# Side-chain changes in an antibody Fv against a bacterial CHC2 zinc finger protein

The target is a bacterial CHC2 zinc finger domain-containing protein, possibly a single domain of it.

Target sequence: KSPIEEIIGEHVQLRNSGGGNLKGICPFHDEKSPSLSVSPPRGLYYCFGCQAGGDVTRFLRDIEHLDFSEAVERLASRANITLR

Starting Fv, with heavy and light chains each numbered sequentially: VH: DVQLQESGPSLVKPSQTLSLTCSVTGDSVTNYSESWIRKFPGNRLEYMGYVNYRGRTFYNPSLKSRISITRDTSKNQYYLDLNSVTTEDTATYYCANSANYYWGQGTLVTVSA VL: DIVLTQSPATLSVTPGNSVSLSCRASQSVGSLLHWYQQKSHESPRLLIKYVSTKESGIPSRFSGSGSGTDFTLSINSVETEDFGMYFCQQRKNKMWTFGGGTKLEIK

In silico complex, binder last:
Amino acid sequence: KSPIEEIIGEHVQLRNSGGGNLKGICPFHDEKSPSLSVSPPRGLYYCFGCQAGGDVTRFLRDIEHLDFSEAVERLASRANITLR
Amino acid sequence: DVQLQESGPSLVKPSQTLSLTCSVTGDSVTNYSESWIRKFPGNRLEYMGYVNYRGRTFYNPSLKSRISITRDTSKNQYYLDLNSVTTEDTATYYCANSANYYWGQGTLVTVSA
Amino acid sequence: DIVLTQSPATLSVTPGNSVSLSCRASQSVGSLLHWYQQKSHESPRLLIKYVSTKESGIPSRFSGSGSGTDFTLSINSVETEDFGMYFCQQRKNKMWTFGGGTKLEIK
């Protein structure tokens, strides 16, 4: 699994939506329909409902309230585990 | 090295607004998310809400009509306002950085007539 | 809200003995579970993040384990400076919640 799929998947139930994209309910605003789109090949997410979007580092900073260095550390820790 | 320190009144009357300041040294508030957490008598912790590095807020639904968290980038400070307090709001109030790695010293606020 | 239930509420221990503190979540929090220590007259301190990752400076006698809904903080050979309150916290969703705490006290 790509880092963005793994990280976002811990917070959001993701479903395949075709074309290599995943969909889920956006965690950044209140709605019940799946407006969050995740593209693992591009390493990007975007919410059509609230326009939140970016790369996995930005997602981590926004969802887990990490500063930049903490988000990088979080990613490095997961990459270490994945390489096993 | 980032340090946080709470300040404000130690006594507030019921129905008034509780206003606290979190002063930050060692870096700019624009680089961090900041949380307010309170500890009630009896050691129960309650997460109150945050303001993130881009200025977006989240509030605990149990407080949402009464709480406001703001920041002033020129003074490098965060603020907590809690309206219409009752004696049940008596607690030690903490500010904490992004991931709650570092907490301020805490300030006890008593709500009493 | 995700409710975290910590047990026991109070744990009395003689220094040198080992203890385990339980945290149970009302629904899965995956690996987004953290542990804090609060000693008397001090602010909370992050001990363990993401279930099992010790924060810098935390003694090796502390360890965390678990997944999903059941989590454990273990302290091997408790030392006198370890007495105080221990809280778990989940960050699965925007509404972060804490457990009710376990008081670790000298027997």

All structures and binding outcomes here are computed predictions, with no affinity measurements behind them.

## Heavy A99E + light S31Y + light K92L

This mutant is a far poorer predicted binder than the starting design and is set aside. Originally, heavy Ala99 makes a backbone hydrogen bond with target His65, light Ser31 hydrogen-bonds to target Glu10, and light Lys92 bonds with the target's Glu10 and His11 through backbone groups. The mutant cannot be placed reliably on the target. Larger side chains at heavy 99 and light 31 may crowd these close contacts, but no single change can be blamed.

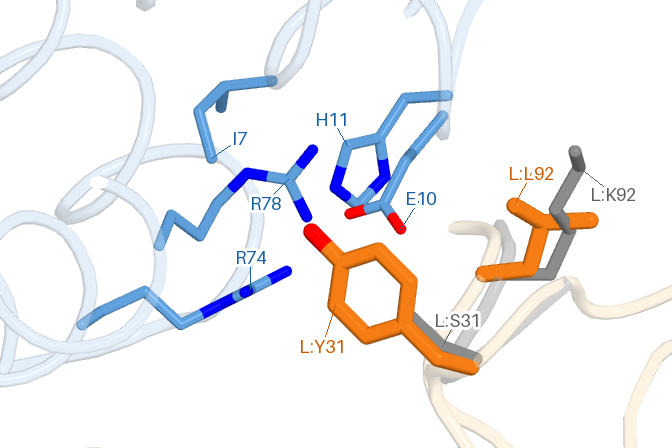
Light S31Y and K92L, laid onto the earlier pose near target Glu10 and His11, with old side chains gray, new ones orange and target residues blue. Only one of the repeated predictions is pictured each time, with dashes for its possible hydrogen bonds; a bond that most other predictions lack is treated as absent in the text.

## Heavy R56H + light W96Y

The pair outperforms the starting design in silico and becomes the best design so far. In CDR-L3, light Trp96 only packs against target His65. Tyrosine preserves that packing and adds hydrogen bonds to His65 and the backbone of target Ile63, as suits an aromatic ring tipped with a hydroxyl. Heavy 56 has no lasting target contact as either residue, so the tyrosine is the likelier cause, though it is not tested alone.

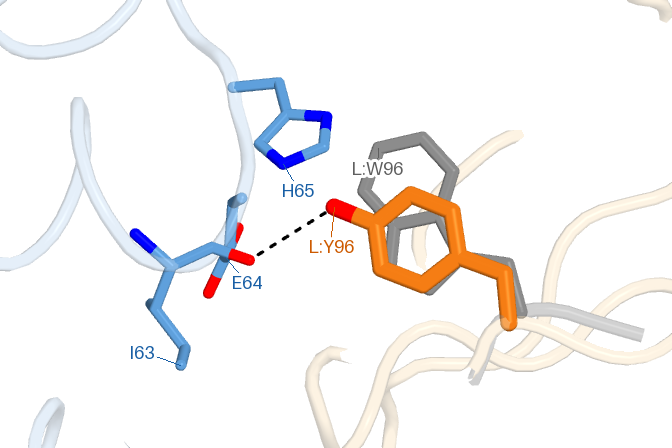
Light W96Y beside target Ile63, Glu64 and His65.

## Light K94L

This change is predicted to strengthen binding and is carried forward. Light Lys94, also in CDR-L3, hydrogen-bonds to the backbone of target Phe28. Leucine gives up that bond and instead rests against the target's Phe28 and Ile63. Covering two hydrophobic residues appears to be worth more than one polar link from a flexible, charged side chain.

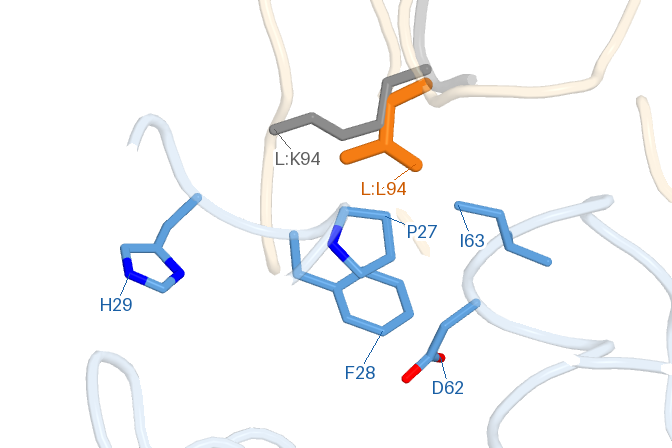
Light K94L among target Pro27, Phe28 and Ile63.

## Heavy S98L

The mutant underperforms the best design so far in silico, and serine stays. Heavy Ser98 in CDR-H3 packs against target His65, whereas leucine only grazes it. A larger side chain thus yields less contact, which suggests that it fits poorly beside this target loop.

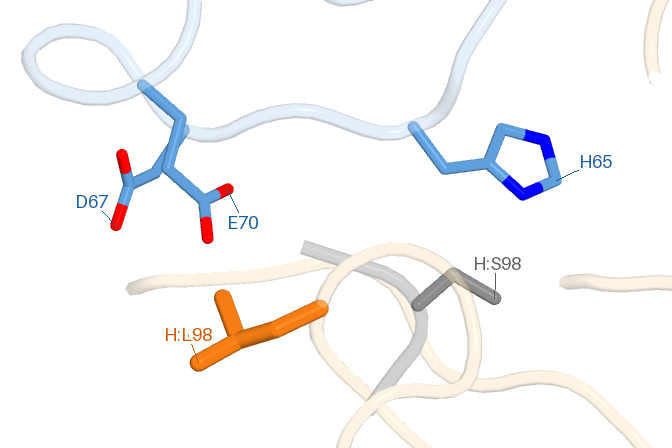
Heavy S98L near target His65, Asp67 and Glu70.

## Heavy Y32I

Predicted binding is essentially unchanged, and the mutant is not adopted. Heavy Tyr32 in CDR-H1 just brushes target Asp67, and isoleucine makes no persistent contact. The ring seems to contribute little at this edge of the interface.

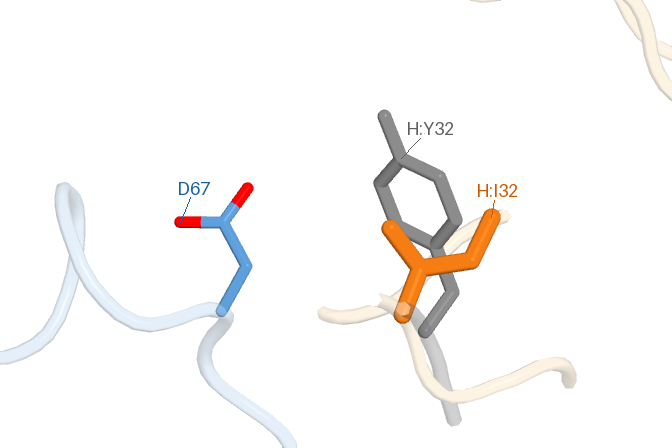
Heavy Y32I beside target Asp67.

## Heavy Y50L + light L32N + light L94V

Together these changes are predicted to weaken binding greatly, and none is kept. Heavy 50 still packs against target His65 as leucine. Light 32 trades packing on target Glu10 and His11 for a hydrogen bond to His11. The shorter light Val94 retains target Ile63 and gains packing and a backbone hydrogen bond with His65, but loses target Phe28. Light Tyr96 also loses its bond to the Ile63 backbone. The new polar links evidently do not offset the losses, although the share of each change is unknown.

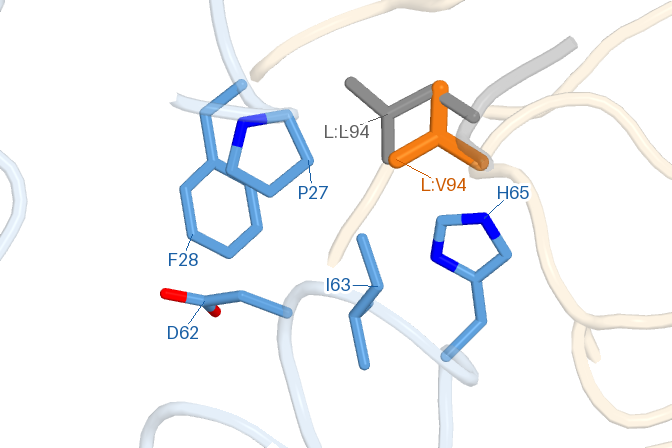
Light L94V near target Phe28, Ile63 and His65.

## Heavy S35R + heavy S98N + light K92P

This combination is far inferior by the score and is dropped. Beforehand, heavy Ser35 lightly touches target His65, heavy Ser98 packs against it, and light Lys92 makes a backbone hydrogen bond to target His11. No dependable complex emerges for the mutant. Arginine and asparagine could overfill the space around His65, while proline restricts the backbone and has no amide hydrogen to donate. Any of these could contribute.

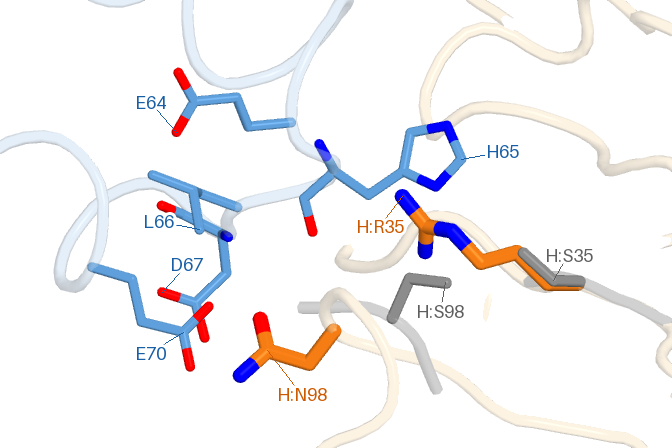
Heavy S35R and S98N, laid onto the earlier pose near target Glu64, His65 and Leu66.

## Heavy Y32I + light G30S + light R91K

The mutant is a better predicted binder and takes over as the best design so far. Light Gly30 in CDR-L1 has no regular target contact, but serine packs against target Glu10, as light Lys92 now does too. Light Arg91 hydrogen-bonds to the backbone of target Glu64, whereas lysine only skims the target's His11, Ile63 and Glu64. Heavy 32 remains marginal beside target Asp67.

Since heavy Y32I alone makes little difference, the gain probably comes from the light chain. Closer packing around Glu10 is a plausible reason, but the two light changes are not separated.

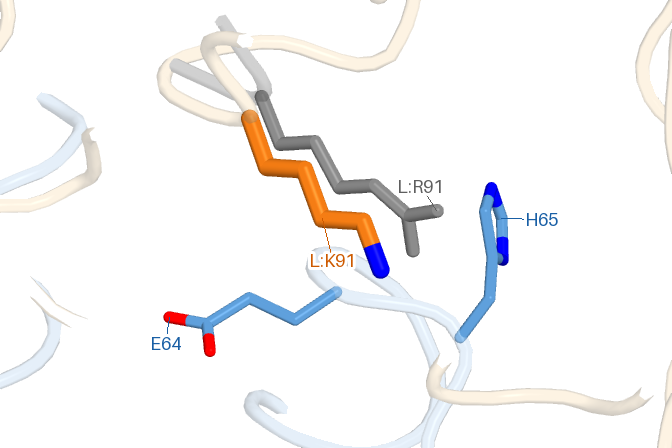
Light R91K beside target Glu64 and His65.

## Heavy N31D

In silico, this mutant performs about as well as the best design so far, which stays in place. Heavy Asn31 in CDR-H1 makes only glancing contact with target Arg61 and Asp67. Aspartate forms a salt bridge with Arg61 and a hydrogen bond to the backbone of target Phe68, while heavy Tyr53 gains a bond to target Asp62. The cost of stripping water from these polar groups may cancel their benefit.

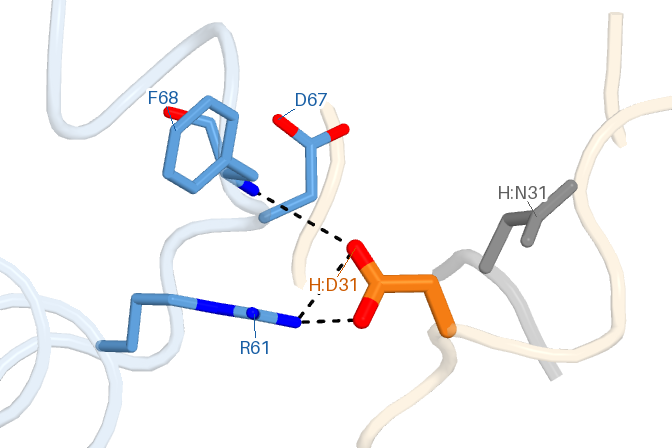
Heavy N31D near target Arg61, Asp67 and Phe68.

## Heavy E34P

The change leaves predicted binding about level and is not retained. Heavy Glu34 in CDR-H1 has no stable contact with the target, and proline reaches target His65 only faintly. The position appears to tolerate the rigid ring without profiting from it.

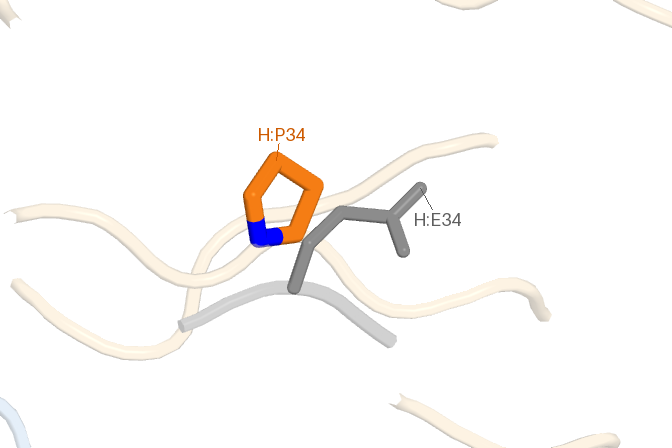
Heavy E34P, with no target residue close enough to draw.

## Light L33M

This mutant is comparable by the score, so leucine remains. Neither side chain at light 33 in CDR-L1 consistently touches the target. Exchanging hydrophobic residues of similar size probably leaves the binding surface undisturbed.

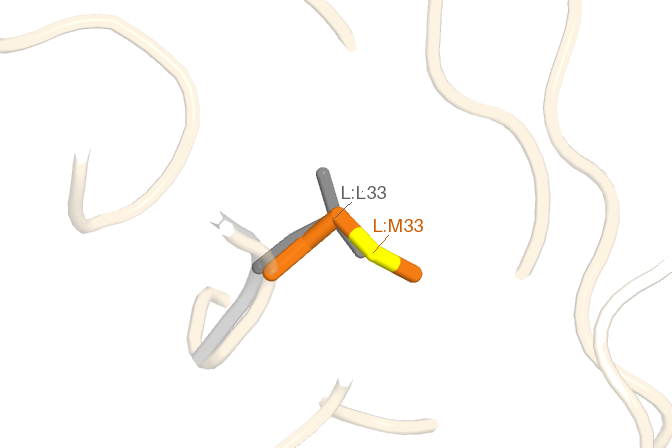
Light L33M, with no target residue within drawing range.

## Heavy N31D + heavy R54E

The pair has no clear effect on predicted binding and is not taken forward. Heavy Arg54 in CDR-H2 forms a salt bridge with target Asp62 but lies near the like charge of target Arg58. Glutamate pairs with Arg58 instead. Heavy Asp31 again bridges to target Arg61, and heavy Tyr53 gains hydrogen bonds to Arg58 and Asp62. Because this target helix carries both charges, reversing the binder's charge may simply exchange one partner for another.

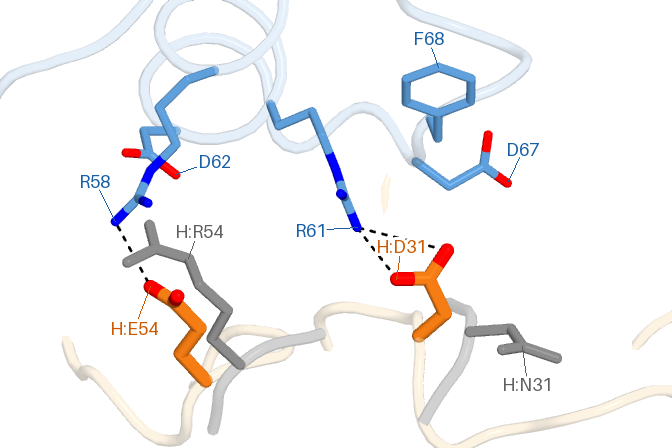
Heavy N31D and R54E facing target Arg58, Arg61 and Asp62.

## Heavy N31D + heavy R54E + light V51A

Again the mutant roughly matches the best design so far in silico and does not replace it. Heavy Glu54 pairs with target Arg58 in place of Asp62, and heavy Tyr53 bonds to both. This time heavy Asp31, like the asparagine, hardly reaches target Arg61, so that salt bridge seems unreliable. Light 51 in CDR-L2 has no sustained target contact as valine or alanine, although light Ser31 loses its hydrogen bond to target Glu10.

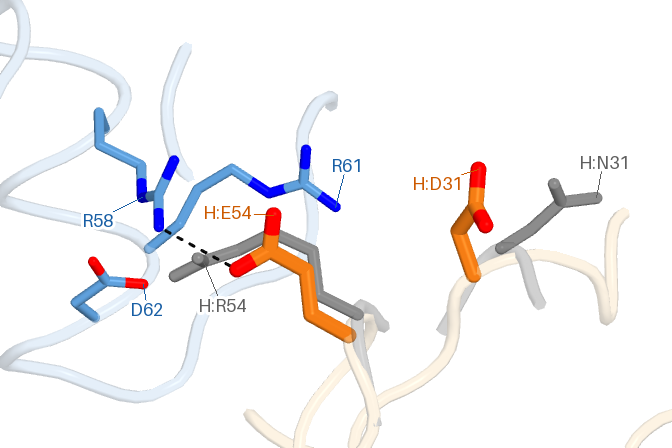
Heavy R54E and N31D alongside target Arg58, Arg61 and Asp62.

## Heavy S33N + heavy A99K + light Y50R

A much poorer predicted binder results, and it is discarded. Heavy Ser33 and Ala99 lightly touch target His65, with Ala99 also brushing target Leu66 and Glu70. Light Tyr50 in CDR-L2 both packs against and hydrogen-bonds to target Glu64 and Arg74. The mutant has no trustworthy binding orientation. Arginine would remove the ring and set a positive charge beside Arg74, but crowding from the two heavy changes could also matter.

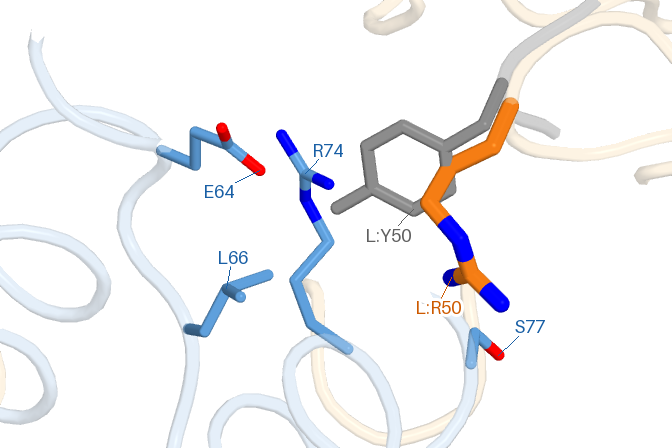
Light Y50R, laid onto the earlier pose near target Glu64, Leu66 and Arg74.

## Heavy E34P + light E55V

This mutant underperforms by a wide margin in silico and is not kept. Neither position holds a steady target contact before or after, yet the Fv shifts on the target. Heavy Arg54 leaves target Arg58 and its salt bridge with target Asp62 to pack against target Ala52. Heavy Ser98 gains packing on target His65, and light Ser30 loses target Glu10.

Heavy E34P alone is neutral, which points to light E55V in CDR-L2 or to the combination. Direct contacts do not explain the shift.

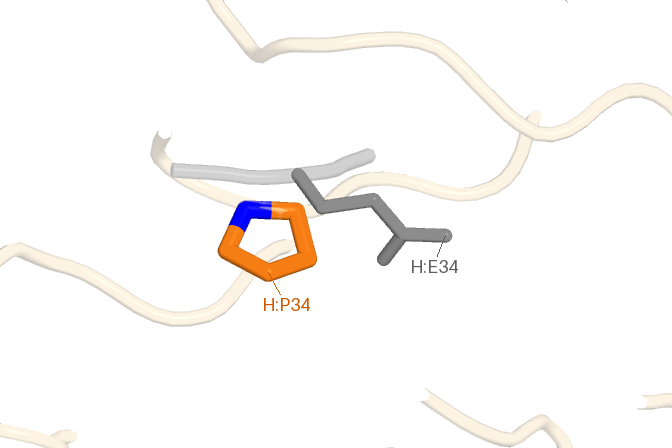
Heavy E34P, with the old binder laid onto the new pose and no target residue near enough to draw.

## Light Y50I

On its own, this change is predicted to weaken binding severely, so tyrosine stays. Light Tyr50 supplies packing and hydrogen bonds to target Glu64 and Arg74, and with isoleucine no convincing bound arrangement is found. A branched aliphatic side chain offers neither a flat ring nor a hydroxyl, and the interface appears to depend on one or both.

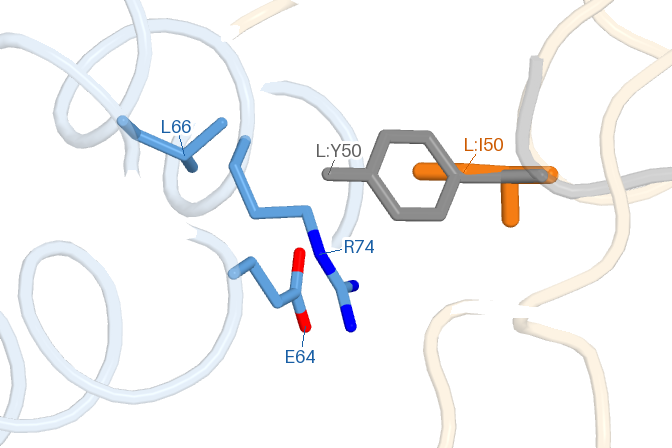
Light Y50I, laid onto the earlier pose beside target Glu64, Leu66 and Arg74.

## Heavy S98A + light S30H + light Y50N

The mutant is inferior by the score and is passed over. Light Asn50 still packs against target Arg74, but loses the tyrosine's hydrogen bonds and its contact with target Glu64. Light Lys49 loses its salt bridge to target Glu73, and light Lys92 its packing on target Glu10.

Elsewhere, light His30 keeps the serine's packing on Glu10 and adds a bond to that residue's backbone. Heavy 98 moves from target Leu66 to His65, while heavy Ala99 gains packing on His65 and heavy Tyr101 on Leu66. Losing light Tyr50 probably outweighs these gains, though the changes are not tested separately here.

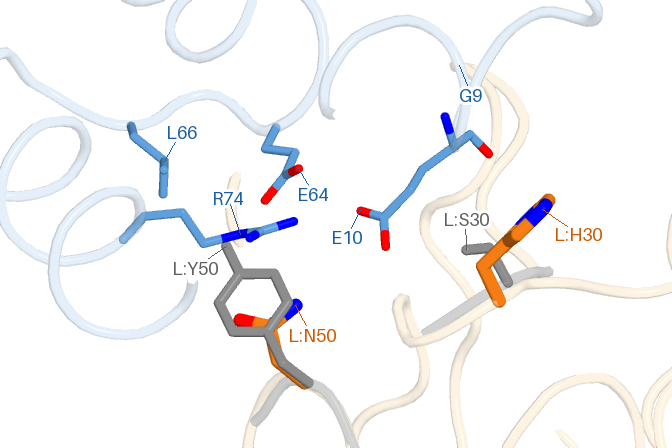
Light Y50N and S30H near target Glu10, Glu64 and Arg74.

## The final design and what the target favors

The best design overall carries heavy Y32I + R56H and light G30S + R91K + K94L + W96Y. It is a far better predicted binder than the starting Fv, and its interface is modelled with confidence.

Final sequences: VH: DVQLQESGPSLVKPSQTLSLTCSVTGDSVTNISESWIRKFPGNRLEYMGYVNYRGHTFYNPSLKSRISITRDTSKNQYYLDLNSVTTEDTATYYCANSANYYWGQGTLVTVSA VL: DIVLTQSPATLSVTPGNSVSLSCRASQSVSSLLHWYQQKSHESPRLLIKYVSTKESGIPSRFSGSGSGTDFTLSINSVETEDFGMYFCQQKKNLMYTFGGGTKLEIK

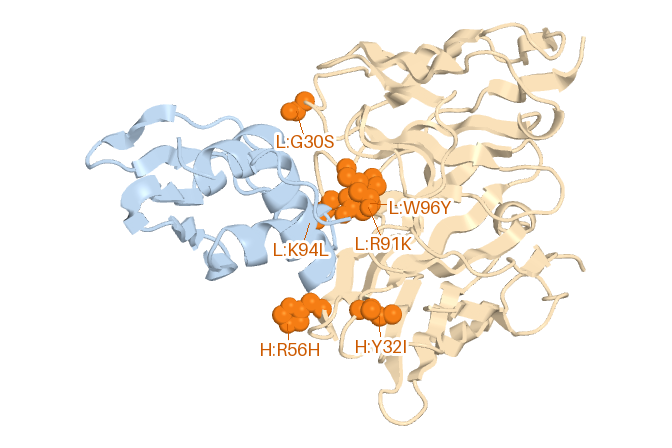
The whole final complex, with the target pale blue, the binder pale orange and side chains that differ from the start as orange spheres.

The predictions favor an interface carried largely by the light chain. They call for tyrosine at light 50 to engage target Glu64 and Arg74, and leucine at light 94 to cover target Phe28 and Ile63. Tyrosine also appears to suit light 96, where it packs against target His65 and bonds to it and to the Ile63 backbone. Around target Glu10 and His11, the favored design has small polar serines at light 30 and 31, with light Leu32 and Lys92 providing packing.

Heavy Tyr50, Tyr53 and Tyr101 add aromatic contact with the target's His65, Arg61 and Glu70, respectively, and a small residue is preferred to leucine at heavy 98. Light Lys49 and heavy Arg54 form salt bridges with target Glu73 and Asp62, but reworking the charge pairs along the target's Arg58–Asp62 stretch brings no computed gain.

The predictions argue most clearly against replacing light Tyr50 and against added bulk beside target His65. With less certainty, since the changes come in groups, they also discourage disturbing the contacts at target Glu10 and His11 or replacing light Glu55.